Substitutions in a nanobody against hemerythrin

The starting design is a nanobody (VHH) that sits against the C-terminal end of its target, a hemerythrin from Planctomycetota. All structures and binding effects described here are computed rather than measured.

Target sequence: MAIQWTESLSVGVGTIDEQHKGIFSRVNNLLSAMAQGKGRDEVGKVIVFLADYVVKHFSAEEAIMAKNNYDGLPSQKAEHALFIKDFSALKKEFETKGVTPHLVIQVQQKICNWLTNHIGNEDKKIGAFLKMKV

Starting design: QVQLVESGGRLVQTGGSLRLSCAASGDTFSIIRMGWFRQAPGKEREFVAAISWSDGGTYYADSVAGRFTISRDNAKNTVALQMNSLKPEDTAIYYCAALARLYRGPEGLYWGQGTQVTVSS

In silico complex, binder last:
Amino acid sequence: MAIQWTESLSVGVGTIDEQHKGIFSRVNNLLSAMAQGKGRDEVGKVIVFLADYVVKHFSAEEAIMAKNNYDGLPSQKAEHALFIKDFSALKKEFETKGVTPHLVIQVQQKICNWLTNHIGNEDKKIGAFLKMKV
Amino acid sequence: QVQLVESGGRLVQTGGSLRLSCAASGDTFSIIRMGWFRQAPGKEREFVAAISWSDGGTYYADSVAGRFTISRDNAKNTVALQMNSLKPEDTAIYYCAALARLYRGPEGLYWGQGTQVTVSS
Repeated sequence: MAIQWTESLSVGVGTIDEQHKGIFSRVNNLLSAMAQGKGRDEVGKVIVFLADYVVKHFSAEEAIMAKNNYDGLPSQKAEHALFIKDFSALKKEFETKGVTPHLVIQVQQKICNWLTNHIGNEDKKIGAFLKMKV
Repeated sequence: QVQLVESGGRLVQTGGSLRLSCAASGDTFSIIRMGWFRQAPGKEREFVAAISWSDGGTYYADSVAGRFTISRDNAKNTVALQMNSLKPEDTAIYYCAALARLYRGPEGLYWGQGTQVTVSS
């Protein structure tokens, strides 16, 4: 099932919101490629593209937090590290087994649900903090 | 740590006025700014107003500019939000927030429990 960015997920920071939309688009490209039965090479390219974008996003977000001396940075780094660990496990499962029903369920549970919860809880705290820094 | 307690939320008629207050306690010397956010049912928490603790500079969301006034009393460690010309869309839980930097640490936000404001048509 596709995930959709809606205004209820806005964190109030335009650059962060645009990056979140970019992640949602790349996750939907992965889900679509798997659902359409795209070949292993094609799905693998989409996974790599998503992974690169997420790492760049986390790095940019963490840089903003560090620049502003945000007290939530260690917790954010820890959550980002757990996501990267889970995503790496999914990538390894894909590399060994290709696209399976289990992999699709894991993408929904480990990626889609995590993103929605993380953005709606932890990233919103960054937005509120930055609003108070102006 | 910093503790915040809001007061003053109640039911008020459209066009009416209401004053909210927020008292800070604990490590109040750490406070850099205080302010207000609000959250209407089914909506995200949004910034309303803030006041700088050192120089008294004020900041307002566009939706409340000209109608709301934030003020401070540093001696009592309180901040107030005077809300005039209230509209039904101002109905929300109003949260006091303090931006603080505790002892050689990073900066963070502290929140109160919220106070309900309801504007009836």

Residues are numbered sequentially along each chain, without an antibody numbering scheme. The binder's CDR3 and framework meet a target helix bearing A128, F129, K131, M132 and K133. In CDR3, L99 and L109 both lie against target F129 and M132, while E107 forms a salt bridge with target K133 and backbone hydrogen bonds with the target's loop residues N69 and D71. Framework residues F37, F47 and W111 add contact along the helix, R33 in CDR1 hydrogen-bonds to its backbone, and Y59 in CDR2 reaches target V134. Each step modifies the working design, the best so far, and is compared with it.

Step 1. Our model estimates that G108D+L109V greatly diminishes binding. Binder G108 originally grazes target D71 and F129, and L109 rests on target A128, F129 and M132. The variant has no reliable pose, so its contacts are unknown. Aspartate may be repelled by D71, and the shorter valine may not reach the helix. The starting design is kept.

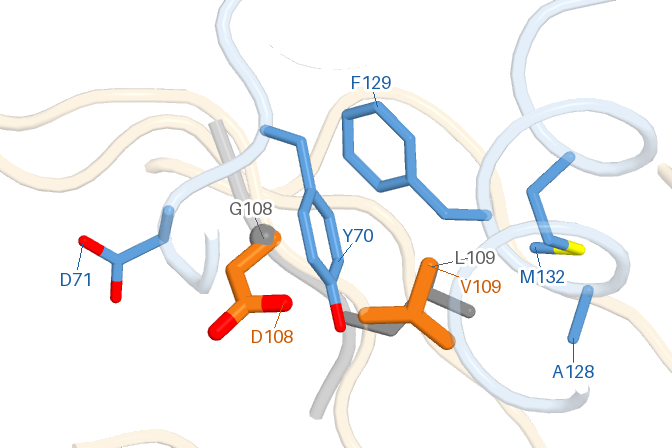
G108D+L109V beside target Y70, D71, A128, F129 and M132, with old side chains gray, new ones orange and target residues blue. Throughout, dashed lines are the polar contacts of just the one model drawn; the text counts only contacts that most of the models share.

Step 2. With L99H+L109G, the binder is predicted to hold the target far more loosely, and it cannot be placed with confidence. Both leucines cover target F129 and M132. Histidine is more polar and glycine has no side chain, so the pair plausibly strips away much of this hydrophobic cover. The leucines stay.

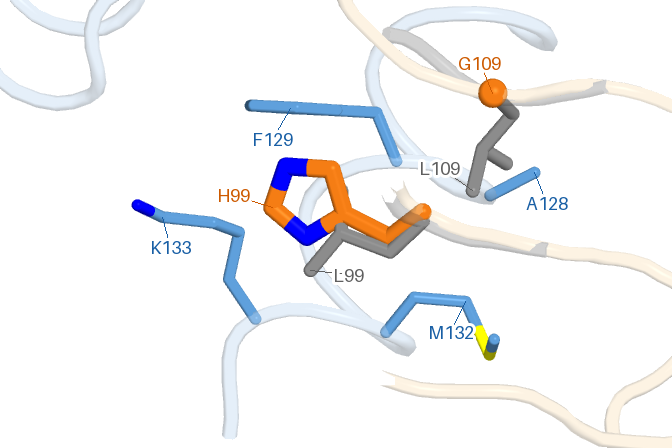
L99H+L109G overlaid on the earlier pose, with target A128, F129, M132 and K133.

Step 3. Y59W+L99H may render the binder much less potent than the working design, according to the prediction. No dependable pose emerges. Tryptophan enlarges the CDR2 residue that touches target V134, and histidine again brings polarity to F129 and M132. L99H is a natural suspect, but it has not been tried alone. Neither substitution is kept.

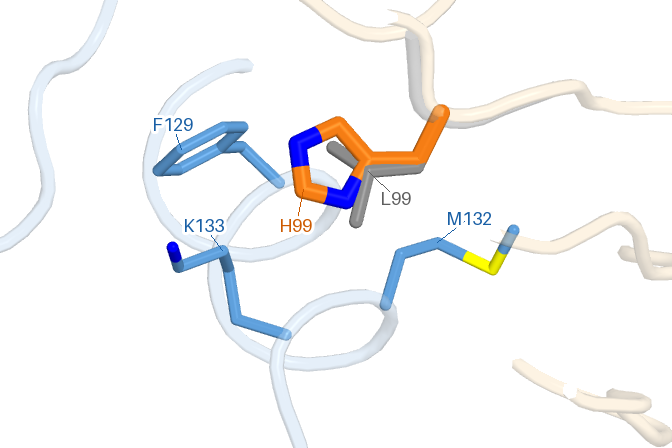
L99H overlaid on the earlier pose, with target F129, M132 and K133.

Step 4. Engagement of the target by the A97D+L99F variant is predicted to wane sharply, leaving its placement uncertain. Binder A97 lies at the base of CDR3, just brushing target M132, where a charge could be costly to bury. Phenylalanine preserves the hydrophobic character of L99 but is larger and flatter. Either could be responsible, and both are dropped.

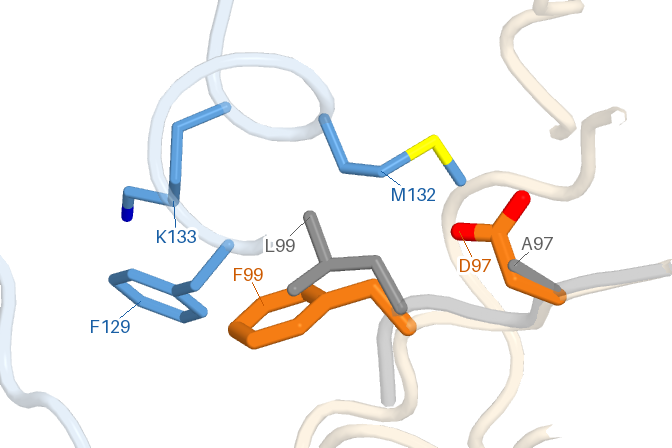
A97D+L99F overlaid on the earlier pose, with target F129, M132 and K133.

Step 5. Our model estimates that R33M+L109F weakens binding severely, and it finds no convincing pose. Methionine cannot reproduce the hydrogen bonds from binder R33 to the backbone of target M132 and K133. A ring at 109 may also fit the helix less well than leucine. The working design is unchanged.

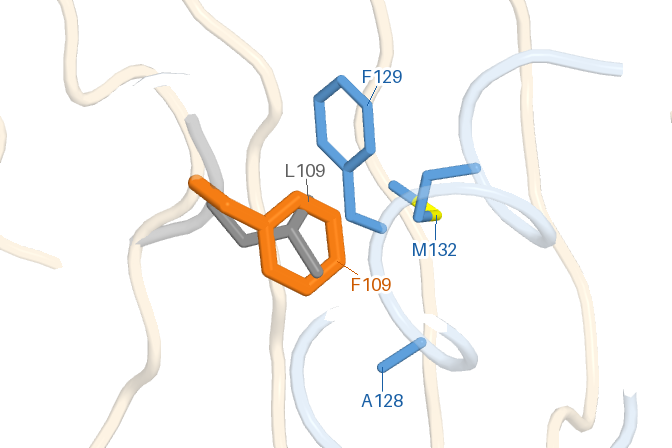
L109F overlaid on the earlier pose, with target A128, F129 and M132.

Step 6. With M34V alone, predicted binding is far looser and the pose is unresolved. Binder M34, in CDR1, has only marginal contact with target M132, so the contacts do not explain the size of the loss. This position usually faces the nanobody's core, which suggests an indirect effect. Methionine is retained here.

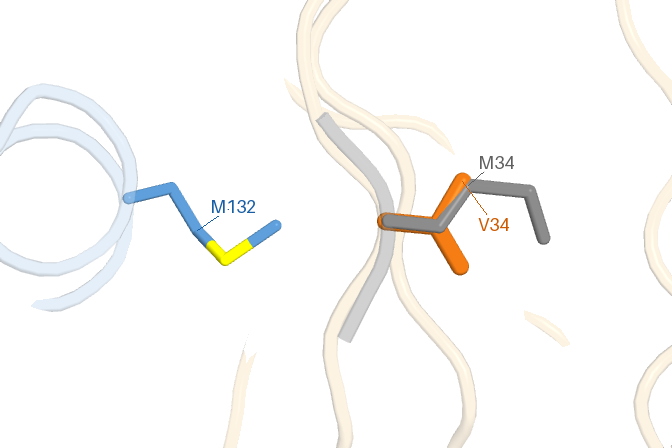
M34V overlaid on the earlier pose, with target M132.

Step 7. Y103R+P106G may render the binder more potent, as its predicted binding improves. Neither tyrosine nor arginine at 103 touches the target steadily. Binder P106 leans on target N69 and D71, whereas glycine only skims them. Elsewhere in the binder, Y110 gains a hydrogen bond to D71 and A50 meets target M132, while Y59 leaves V134. Replacing rigid proline may let CDR3 settle differently, although the two effects cannot be separated. The pair enters the working design.

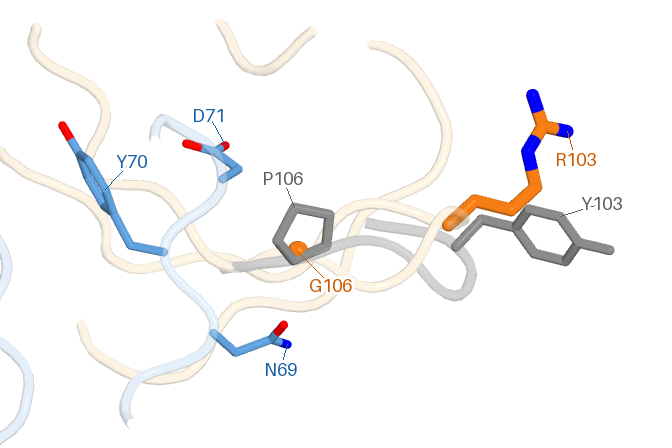
Y103R+P106G with target N69, Y70 and D71.

Step 8. Engagement by the G35M+L99Y variant falls steeply in the prediction, with no trustworthy pose. Binder G35 lies at the edge of contact with target M132, next to the surface that L99 covers. Both replacements add bulk, so crowding is a reasonable inference. Neither is adopted.

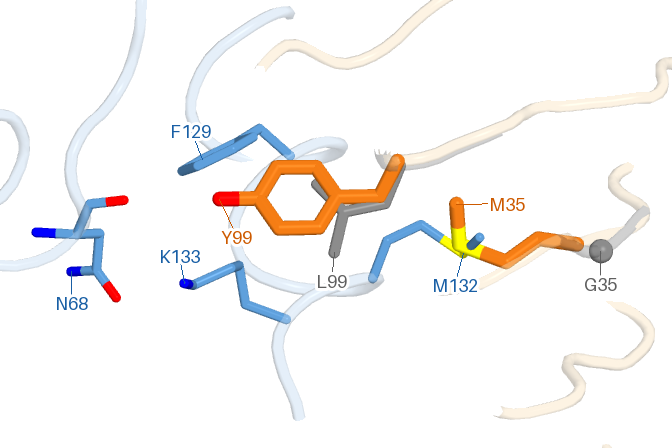
G35M+L99Y overlaid on the earlier pose, with target N68, F129, M132 and K133.

Step 9. Our model estimates that G35T+G108S greatly reduces binding, and the variant's position is undetermined. The glycines make only glancing contact, G35 with target M132 and G108 with D71 and F129. Each replacement brings a hydroxyl that may lack room or a hydrogen-bonding partner. Both glycines remain.

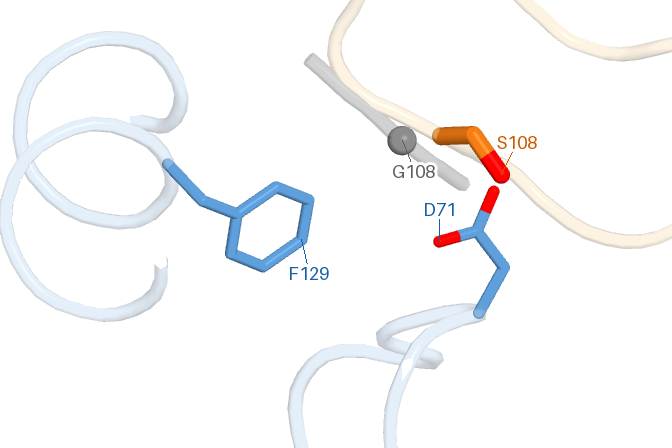
G108S overlaid on the earlier pose, with target D71 and F129.

Step 10. With L99M+L109S, the binder is expected to hold the target far less tightly, and no pose is well supported. Methionine is a fairly conservative replacement, but small, polar serine is a poor match for target A128, F129 and M132. The loss therefore says little about methionine itself. The pair is discarded.

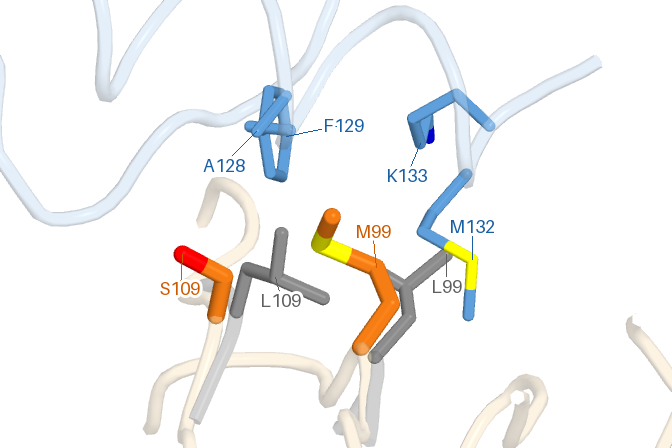
L99M+L109S overlaid on the earlier pose, with target A128, F129, M132 and K133.

Step 11. E107I+L109Y may render the binder far less potent, the model indicates, and it offers no credible pose. Isoleucine cannot form the salt bridge from binder E107 to target K133, and tyrosine puts a large ring where L109 fits against the helix. The working design stands.

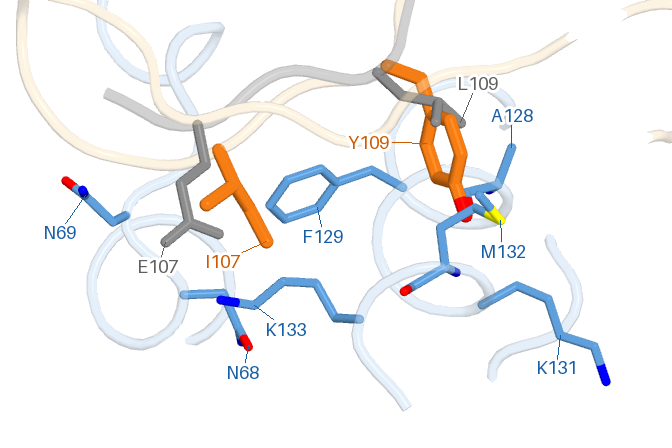
E107I+L109Y overlaid on the earlier pose, with target N68, N69, A128, F129, K131, M132 and K133.

Step 12. Engagement by the G108A variant is predicted to intensify. Like glycine, alanine only brushes target D71 and F129, and the contact changes occur elsewhere. Binder L102 now meets D71 and Y59 returns to V134, while hydrogen bonds from the G105 backbone to N69 and from Y110 to D71 disappear. A methyl group may restrict the loop usefully without the polarity of aspartate or serine, both tried only in pairs. G108A is carried forward.

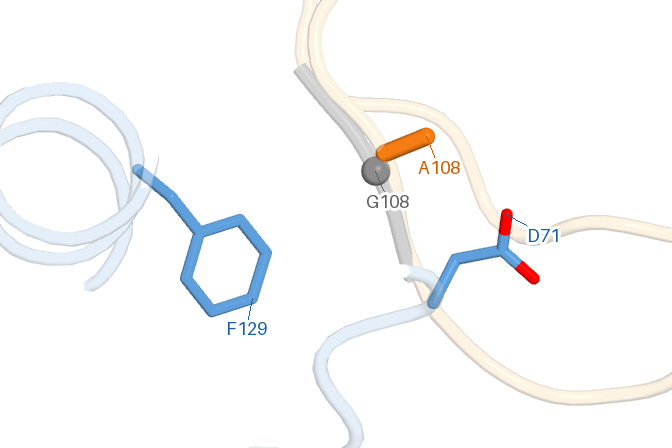
G108A with target D71 and F129.

Step 13. Our model estimates that E107Y diminishes binding. Tyrosine preserves the backbone hydrogen bonds to target N69 and D71 and still lies against N69, F129 and K133, but the salt bridge to K133 is gone. Binder E44 also loses contact with target S8, and Y59 with V134. Since this substitution stands alone, it suggests that the negative charge matters, in keeping with step 11. Glutamate stays.

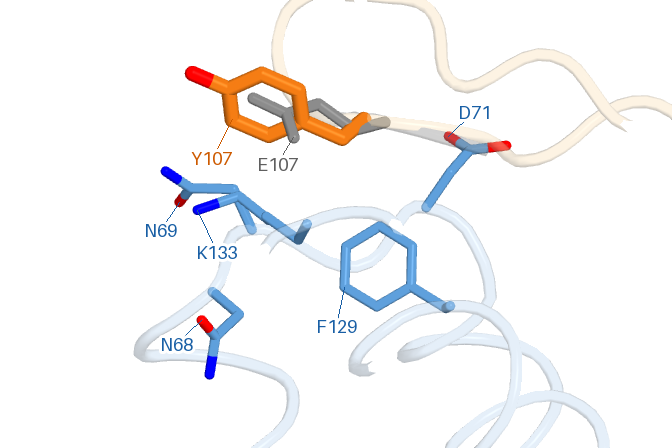
E107Y with target N68, N69, D71, F129 and K133.

Step 14. With G35P+L99F, computed binding is much looser and no clear pose is found. Proline near target M132 removes a backbone hydrogen-bond donor and could distort the binder's strand. Phenylalanine again replaces the leucine that fits against F129, M132 and K133, and again its own effect is unknown. Both are set aside.

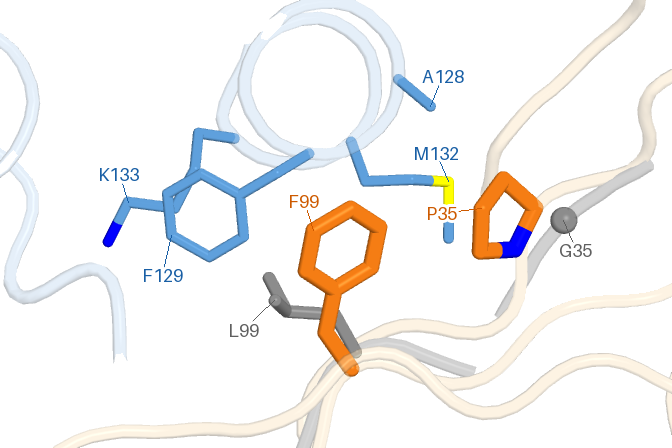
G35P+L99F overlaid on the earlier pose, with target A128, F129, M132 and K133.

Step 15. M34V+L102T may render the binder more potent, with predicted binding above the working design's. Threonine keeps leucine's contact with target D71 and adds a hydrogen bond, as suits a hydroxyl beside a carboxylate. Binder G105 regains its backbone bond to N69, while E107 loses some packing against K133 but keeps the salt bridge. Valine at 34, like methionine, scarcely contacts M132. The new bond is an attractive explanation, but L102T is not isolated, and the contrast with step 6 suggests that the effect of M34V depends on the surrounding sequence. Both are carried forward.

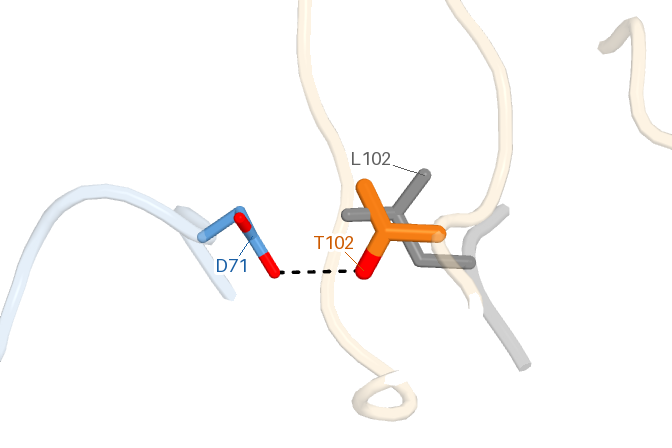
L102T with target D71.

Step 16. Engagement by the A97N+G105L variant is predicted to drop markedly, with no secure pose. Asparagine places a larger, polar group near target M132. Leucine may disfavor the backbone shape that lets binder G105 hydrogen-bond to N69. Neither is retained.

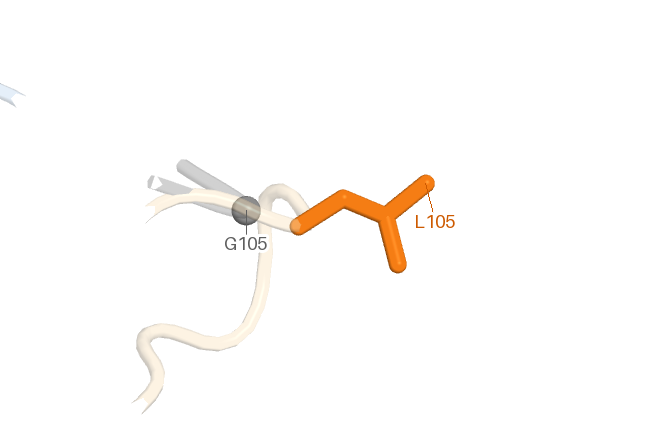
G105L overlaid on the earlier pose, with no target residue close enough to be drawn.

The best design overall comes from step 15 and carries M34V+L102T+Y103R+P106G+G108A. Its predicted binding is far better than that of the starting design, and its interface is modelled with moderate confidence.

Final design: QVQLVESGGRLVQTGGSLRLSCAASGDTFSIIRVGWFRQAPGKEREFVAAISWSDGGTYYADSVAGRFTISRDNAKNTVALQMNSLKPEDTAIYYCAALARTRRGGEALYWGQGTQVTVSS

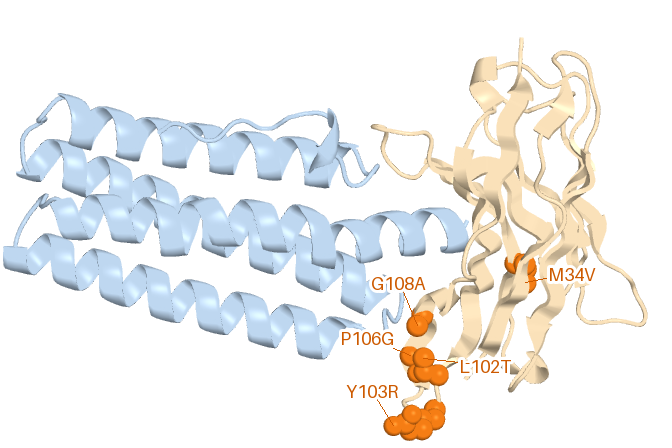
The whole final complex, with the target pale blue, the binder pale orange and side chains that differ from the start as orange spheres.

Against this target, the predictions favor hydrophobic cover for the helix at A128, F129 and M132, supplied by binder L99 and L109 and the framework aromatics F37, F47 and W111. Every variant lacking either leucine fares far worse, though each carries a second substitution. Around this patch they favor complementary polar groups: glutamate at 107 for target K133, R33 for the backbone of M132, and E44 for K124. Target D71 takes a hydrogen bond from binder T102 and a salt bridge from R104, while the backbones of G105 and E107 hold the N69 to D71 loop.

The predictions also favor small residues in this part of CDR3, with alanine at 108 and glycine at 106, the latter tested only alongside Y103R. The clearest change to avoid is removing the charge at 107. Paired substitutions further caution against rings or polar groups at 99 and 109, shortening 109, enlarging G35 or G105, and putting polar side chains at 97 or 108.